# Substitutions in a nanobody directed at a heme-binding protein

The target is a heme-binding protein from Pseudomonadota, or possibly one domain of it. The binder, a 123-residue nanobody, is modelled against a site made of helices, strands and loops.

Target sequence: MSSKPVLTLDDARRIAAAAETEAQANGWKVTIAVADDGGHLLYLQRTHDTKFGSVETAIMKAHAAVAFQYATKDSETAVQTGRLIHLALPGVIPAEGGVPLLRDGVVIGGLGISGVRATQDGQIAAAGAAAL

Starting nanobody: EVQLVESGGGLVQPGGSLRLSCAASGFTFGISTMSWVRQAPGKGLEWVATILVSVGITDYVDSVKGRFTISRDNAKKSLYLQMNSLRAEDTAVYYCAANTPGAPITRLNFEYRGQGTLVTVSS

Co-folded model of the target and the binder:
């Protein structure tokens, strides 16, 4: 039997604050979702003027990052390079903006960003993940 | 055929620095998970650091945080470990390790591992 750190709500708030700072510095309006190690929503934040279609997308990106233990950019790259099965796999979001949150060499949660272009979502996600 | 070739090891005094390199081939580097692991004389394998190559997200074992930096160069398909403020307990054979897309992120259960490069921190 082994153990891993648990992502707390305080951790999620710190991650979201760092992501929000990066978004604000660039004038980007996004939904920020943090999922626990089971892929379930732990924290969600959206400015009122972010497109509401970004809510479920951000949640799905955070979930996918935990469920598949990779960045959702990797699924996007897979589709772009001809691995079209990623369009059909349940729970896959082939769009940059979802990243796993790591501690002690294991995935302890996920961060999902949606609301701007995929590369911009990814930039925000990297800034948020760095605050872990 | 997957190949991982480490270089940059050597003898260094405590407080010194070294930069390890790993040349990778035979798999899609840009969407891989890459790690450094080490084995001190007479000890088991210890995970040191991991990077998700596509997004640059990193994680480190507590004992090296603030002293070691894992990085990569996608164009050269190369992984690096910058080791600063080296201590005697950092003496080990350092291995480059990889998992291809679809494999879980793990500390020690890698699909591929190089042959290692020796780092000795000694007066």
């Amino acid at each position: 039997m082994s153990s891993k750190p648990v992502l707390t709500l305080d951790d999620a708030r710190r991650i979201a604050a760092a992501a929000e700072t990066e978004a604000q510095a660039n004038g980007w309006k996004v939904t920020i979702a943090v999922a626990d190690d089971g892929g379930h929503l732990l924290y969600l934040q959206r400015t009122h003027d972010t497109k509401f279609g970004s809510v479920e997308t951000a949640i799905m990106k955070a979930h996918a990052a935990v469920a598949f233990q990779y960045a959702t950019k990797d699924s996007e790259t897979a589709v772009q390079t001809g691995r079209l099965i990623h369009l059909a796999l349940p729970g896959v979001i082939p769009a940059e903006g979802g990243v796993p949150l790591l501690r002690d060499g294991v995935v302890i949660g996920g961060l999902g960003i949606s609301g701007v272009r995929a590369t911009q979502d990814g930039q925000i996600a990297a800034a948020g993940a760095a605050a872990l | 055929e997957v190949q991982l070739v480490e270089s940059g090891g050597g003898l260094v005094q405590p407080g010194g620095s070294l930069r390890l390199s790993c040349a990778a081939s035979g798999f899609t580097f840009g969407i891989s998970t890459m790690s450094w692991v080490r084995q001190a004389p007479g000890k088991g394998l210890e995970w040191v650091a991991t990077i998700l190559v596509s997004v640059g997200i990193t994680d480190y074992v507590d004992s090296v945080k603030g002293r070691f930096t894992i990085s990569r160069d996608n164009a050269k398909k190369s992984l690096y470990l910058q080791m600063n403020s080296l201590r005697a307990e950092d003496t080990a054979v350092y291995y480059c390790a990889a998992n291809t897309p679809g494999a879980p992120i793990t500390r020690l259960n890698f699909e591929y591992r190089g042959q290692g490069t020796l780092v000795t921190v000694s007066s």

Numbering runs sequentially along each chain, without an antibody scheme. The site combines a nonpolar strand surface (target V99, P100, L102 and V107) with a charged helical segment (K73 and D74) and a loop (D104 and G105). The nanobody approaches mainly through its binding loops CDR2 and CDR3.

All structures and binding effects here are computed, and would need experiments to confirm them. Each design is compared with the baseline, the best design so far, which is initially the starting nanobody.

## 1. D59M

Relative to the baseline, D59M is predicted to weaken association greatly. In CDR2, binder D59 lies against target L102 and R103 and hydrogen-bonds to the backbone of D104 and G105. With methionine, the nanobody cannot be placed reliably. A carboxylate is well suited to accepting hydrogen bonds from backbone amides, and losing those bonds is the likely cost.

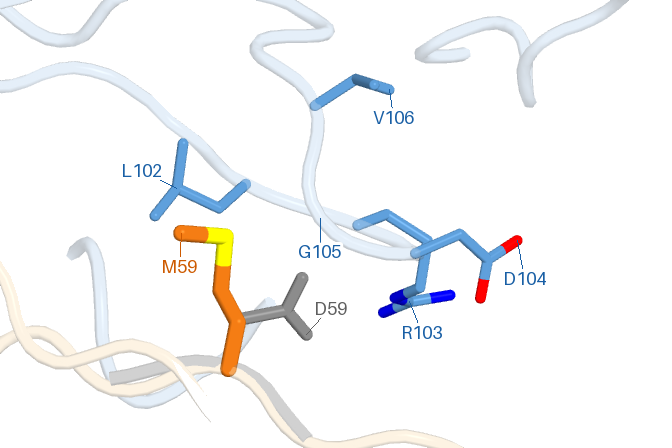
D59M overlaid on the earlier pose, with the old side chain gray, the new one orange and target L102 through V106 blue. Each close-up shows one of several predicted models, with close polar atoms joined by dashes; the description keeps to bonds found in a majority of the models.

## 2. I105A

In our calculations, I105A is predicted to weaken binding. Binder I105, in CDR3, rests against target Q69, L102 and V107, and its backbone hydrogen-bonds to Q69. Alanine only grazes target Q69, G105 and V107, and the hydrogen bond disappears. A methyl group seems too small to cover this nonpolar patch.

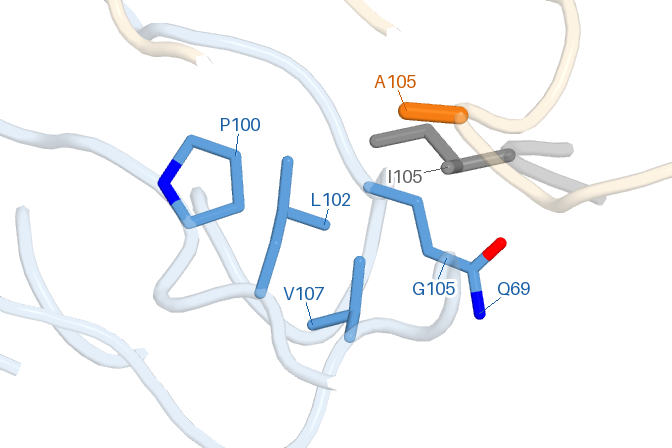
I105A beside target Q69, L102, G105 and V107.

## 3. D59Q

After D59Q, the binder is expected to hold the target more loosely than the baseline does. Glutamine retains the packing against target L102 and R103, but hydrogen-bonds to the backbone of L102 instead of D104 and G105. Binder I31 also loses contact with target T77. The short, charged aspartate apparently suits this loop better than a longer, neutral amide.

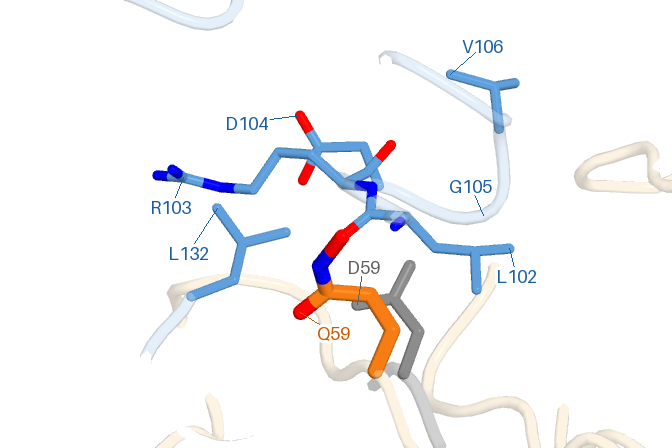
D59Q beside target L102, R103, D104 and G105.

## 4. R107Y

Compared with the baseline, R107Y sharply weakens the modelled association. Binder R107, in CDR3, lies along target D104 and G105, whereas the tyrosine design has no dependable binding geometry. A rigid, neutral ring may be a poor replacement for a flexible, positive side chain next to an acidic loop.

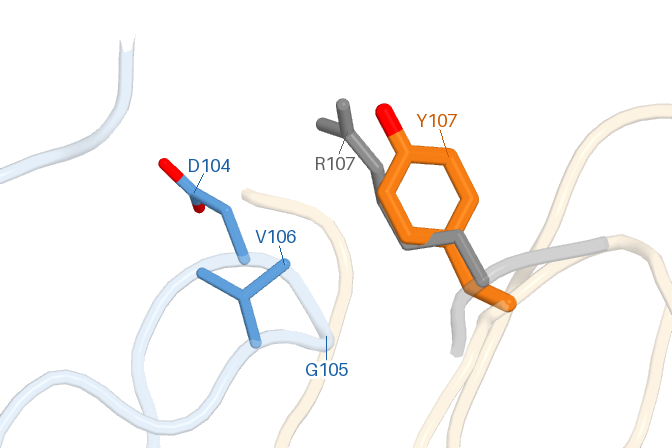
R107Y with target D104, G105 and V106.

## 5. I105H

The calculations predict weaker binding for I105H. Histidine preserves this CDR3 position's backbone hydrogen bond to target Q69 and its packing against Q69, L102 and V107, while adding a hydrogen bond to the backbone of G105. The contacts alone therefore do not explain the decline. Possibly, burying a polar ring against nonpolar residues costs more than the new bond returns.

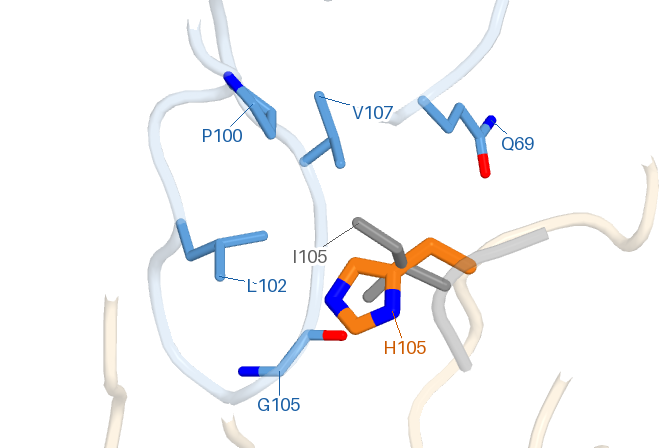
I105H among target Q69, L102, G105 and V107.

## 6. V55L

With V55L, the binder's predicted grip is looser than the baseline's. Binder V55, in CDR2, sits against target A71 and K73. Leucine makes only glancing contact with target A71, E96, V99, G122 and A126. Although binder S54 gains packing against target K73, and binder I105 against target P100, the larger side chain appears to fit less well than valine.

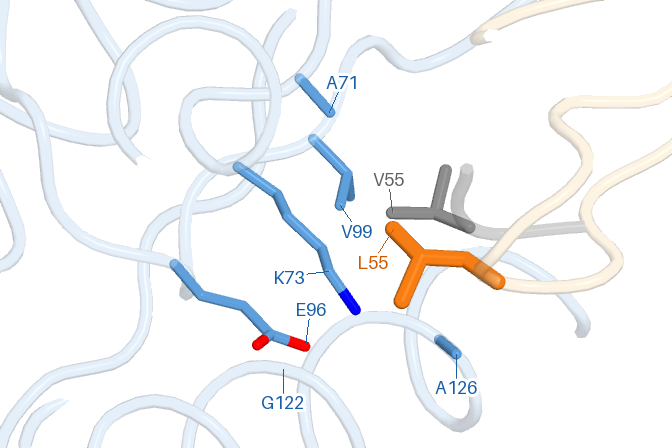
V55L among target A71, K73, E96, V99, G122 and A126.

## 7. L52G

Against the baseline, L52G greatly weakens the computed association. Binder L52, in CDR2, meets the ring of target P100. Glycine removes that side chain, and no convincing complex emerges. Both the lost nonpolar contact and a more flexible backbone could contribute.

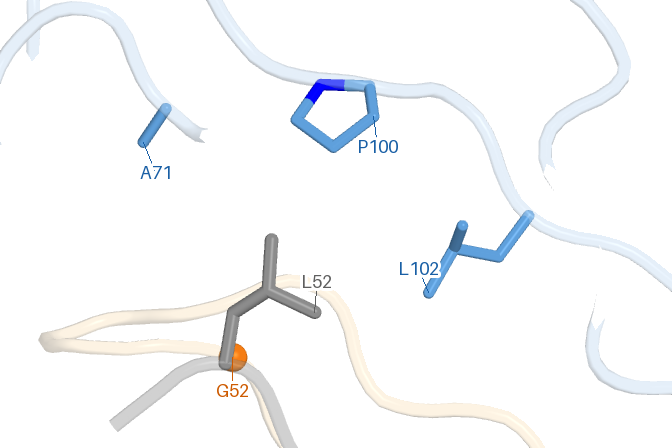
L52G overlaid on the earlier pose, near target A71, P100 and L102.

## 8. S54G

S54G is predicted to weaken binding severely. Binder S54, in CDR2, hydrogen-bonds to target D74 and, through its backbone, to K73. With glycine, the nanobody's placement becomes uncertain. The serine hydroxyl is a natural donor to the carboxylate of D74, so its removal probably matters.

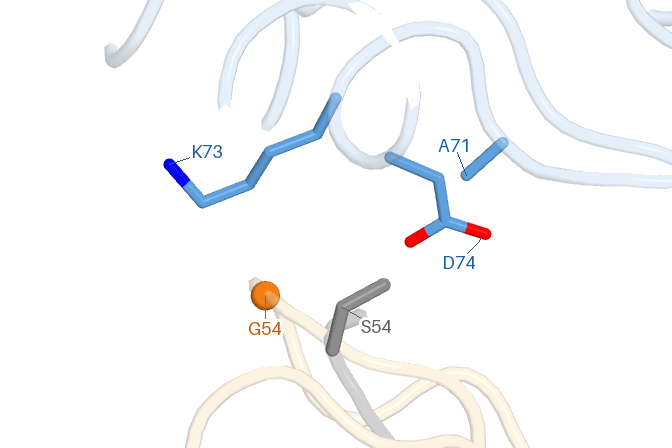
S54G beside target A71, K73 and D74.

## 9. I31Q

After I31Q, the binder is expected to hold on far more loosely than the baseline. Binder I31, in CDR1, leans against target D74 and T77, while the glutamine design yields no trustworthy arrangement. Exchanging a branched side chain for a flexible, polar one might disturb the local packing or the shape of CDR1.

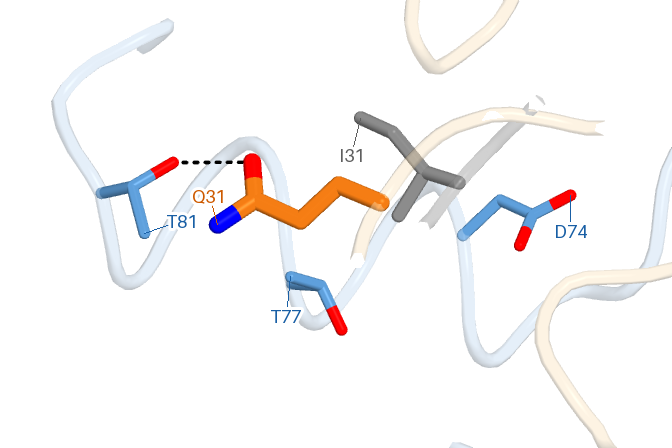
I31Q with target D74, T77 and T81.

## 10. R107M

Relative to the baseline, R107M is predicted to make association much weaker. Methionine is long and flexible, like the CDR3 arginine that lies against target D104 and G105, yet it gives no reliable complex. Together with R107Y, this suggests that the acidic loop favors arginine's charge or hydrogen-bond donors, and that bulk is insufficient.

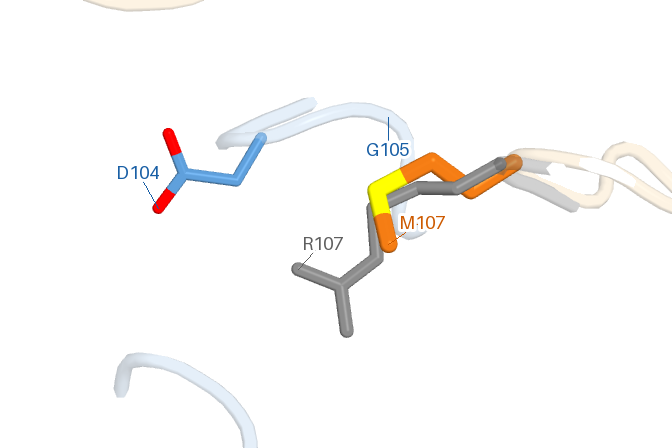
R107M beside target D104 and G105.

## 11. S54D

Our calculations predict much weaker binding for S54D. The CDR2 serine's hydrogen bonds to target K73 and D74 give way to an uncertain placement. Aspartate normally cannot donate a side-chain hydrogen bond, and may be repelled by D74 despite the neighboring lysine. As with glycine, the missing hydroxyl is a plausible cause.

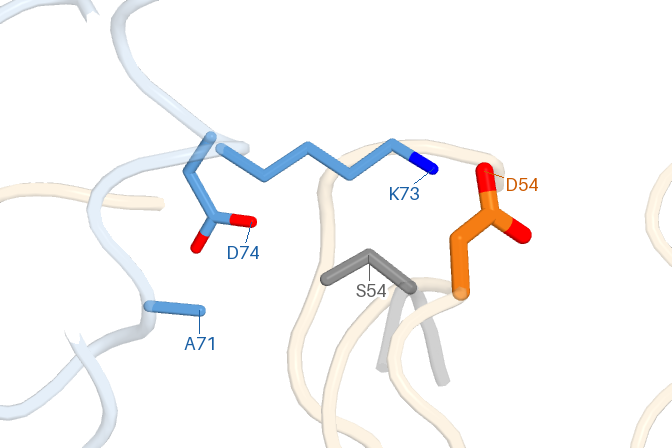
S54D with target A71, K73 and D74.

## 12. V55I

With V55I, the modelled hold on the target is looser than the baseline's. Isoleucine keeps the CDR2 contacts with target A71 and K73 and adds V99, so lost contacts do not account for the result. Both leucine and isoleucine are a carbon larger than valine, which suggests that space here is limited.

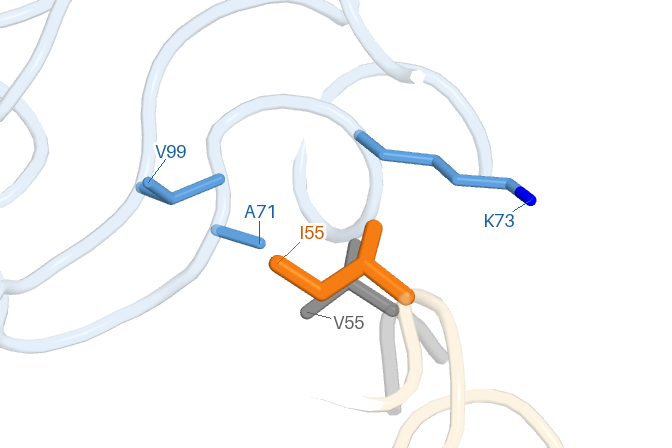
V55I beside target A71, K73 and V99.

## 13. P104T

Compared with the baseline, P104T weakens the predicted association. At this CDR3 position, proline and threonine alike only brush target Q69, leaving no explanation in the contacts. Proline restricts the backbone, and may help to position the neighboring binder residue I105.

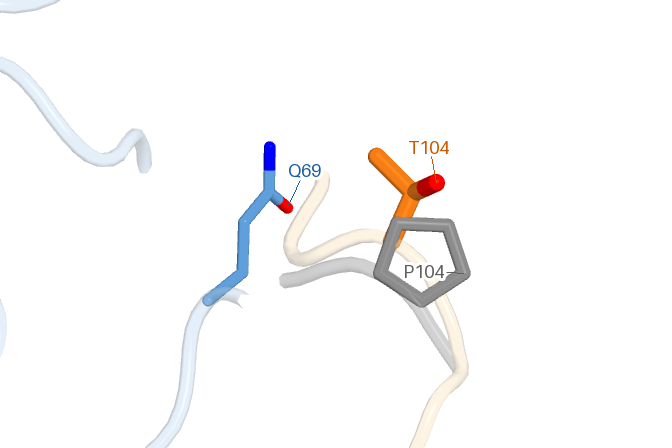
P104T next to target Q69.

## 14. I57P

I57P is computed to weaken binding greatly. Binder I57, in CDR2, nestles against target V99 and A129, but the proline design cannot be positioned with confidence. Proline has less reach and lacks a backbone amide hydrogen, so it could both sacrifice nonpolar packing and distort CDR2.

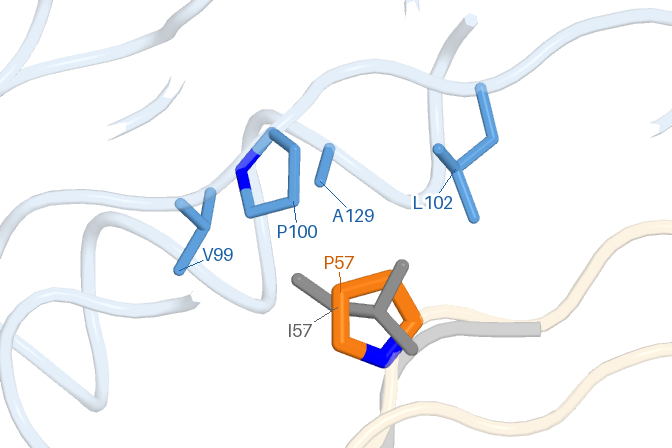
I57P overlaid on the earlier pose, near target V99, P100, L102 and A129.

## 15. I31M

After I31M, the binder's expected grip is far looser than the baseline's. The CDR1 isoleucine contacts target D74 and T77, whereas methionine leaves the complex poorly defined. Since methionine is nonpolar, polarity alone cannot explain both this result and I31Q. Both replacements are flexible, and may support the loop's shape less well.

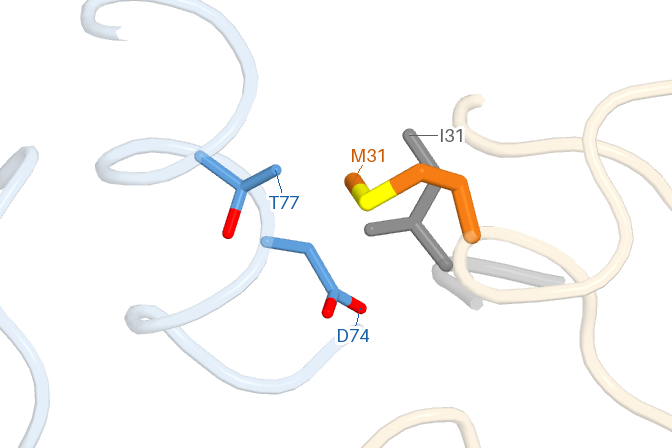
I31M overlaid on the earlier pose, beside target D74 and T77.

## 16. I57T

Relative to the baseline, I57T sharply weakens the modelled association. Threonine branches like isoleucine, but is shorter and brings a hydroxyl to the CDR2 position facing target V99 and A129. No reliable binding geometry results. Taken with I57P, this points to a need for a sizeable nonpolar side chain.

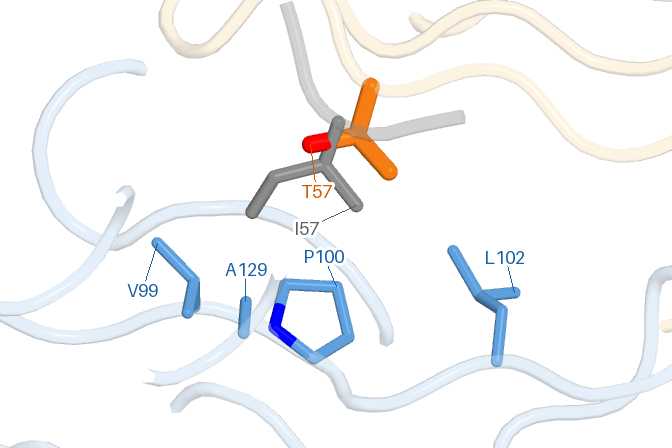
I57T among target V99, P100, L102 and A129.

## 17. I31P

In our calculations, I31P is predicted to strengthen binding. Proline gives up isoleucine's packing against target D74 and T77 and makes no persistent contact of its own. Elsewhere, binder L52 gains contact with target L102, and binder I105 with target P100.

The benefit thus appears indirect. Proline may hold CDR1 in a shape that lets the other loops seat better, which would also fit the poor results for flexible glutamine and methionine. I31P is carried forward into the baseline.

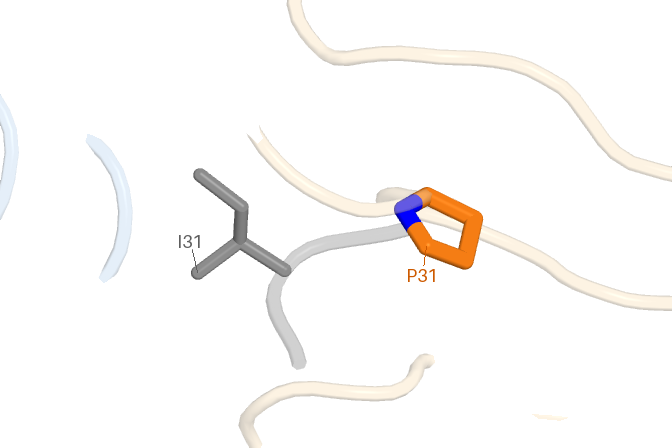
I31P with the old binder overlaid on the new pose and no target residue near enough to be drawn.

## 18. P101M

After P101M, the binder is predicted to hold the target more tightly than the baseline carrying I31P. Binder P101, in CDR3, has no lasting contact with the target, but methionine reaches Y70, D74 and H86. Binder R107 also gains packing against target V106.

Methionine's flexible, sulfur-containing side chain adapts well to aromatic rings such as tyrosine and histidine, so the extended interface is a likely source of the gain. Releasing proline's backbone constraint may also help. P101M is kept.

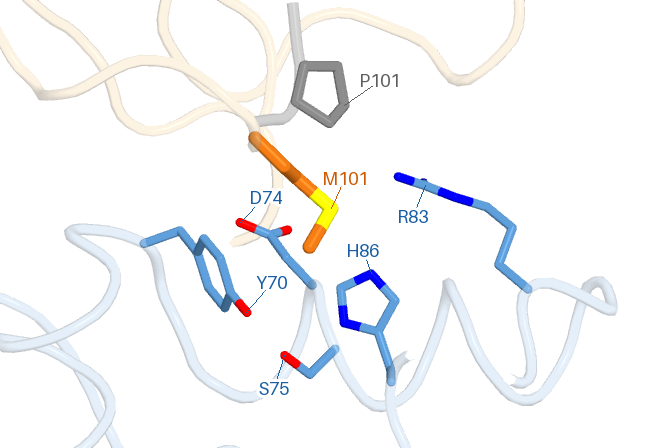
P101M among target Y70, D74, S75, R83 and H86.

## The final design

The best design overall is I31P/P101M. It is predicted to bind far better than the starting nanobody, and its interface is modelled with confidence. In this complex, binder F29 also rests against target R83, and binder R107 hydrogen-bonds to the backbone of target D104.

Final sequence: EVQLVESGGGLVQPGGSLRLSCAASGFTFGPSTMSWVRQAPGKGLEWVATILVSVGITDYVDSVKGRFTISRDNAKKSLYLQMNSLRAEDTAVYYCAANTMGAPITRLNFEYRGQGTLVTVSS

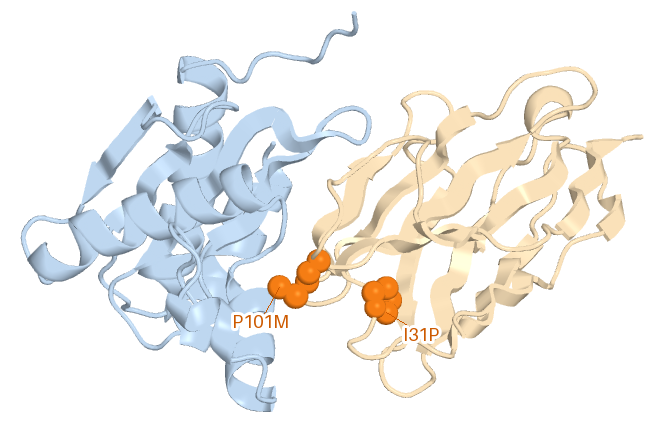
The final complex, with the target pale blue, the binder pale orange and the I31P/P101M side chains as orange spheres.

## What this target wants from a binder

The predictions favor well-fitted nonpolar side chains over the target's strands: binder L52 against P100 and L102, binder I57 against V99 and the nearby helical A129, and binder I105 against P100, L102 and V107. At binder position 55, facing target A71 and K73, valine is preferred to the larger leucine or isoleucine.

Around this surface, they favor specific polar partners. Binder S54 supplies a hydroxyl for target D74, binder D59 a short carboxylate for the backbone of D104 and G105, and binder R107 a positive, hydrogen-bonding side chain beside the same loop. The predicted gains come from a rigid proline at binder position 31 and a methionine at 101 that reaches target Y70 and H86.

The predictions argue against shrinking the nonpolar anchors or making them polar, replacing those polar partners, putting long, flexible side chains at position 31, or exchanging binder P104 for threonine. An added contact is not enough on its own, as I105H and V55I show. The favored binder preserves the central contacts and gains its advantage at positions around them.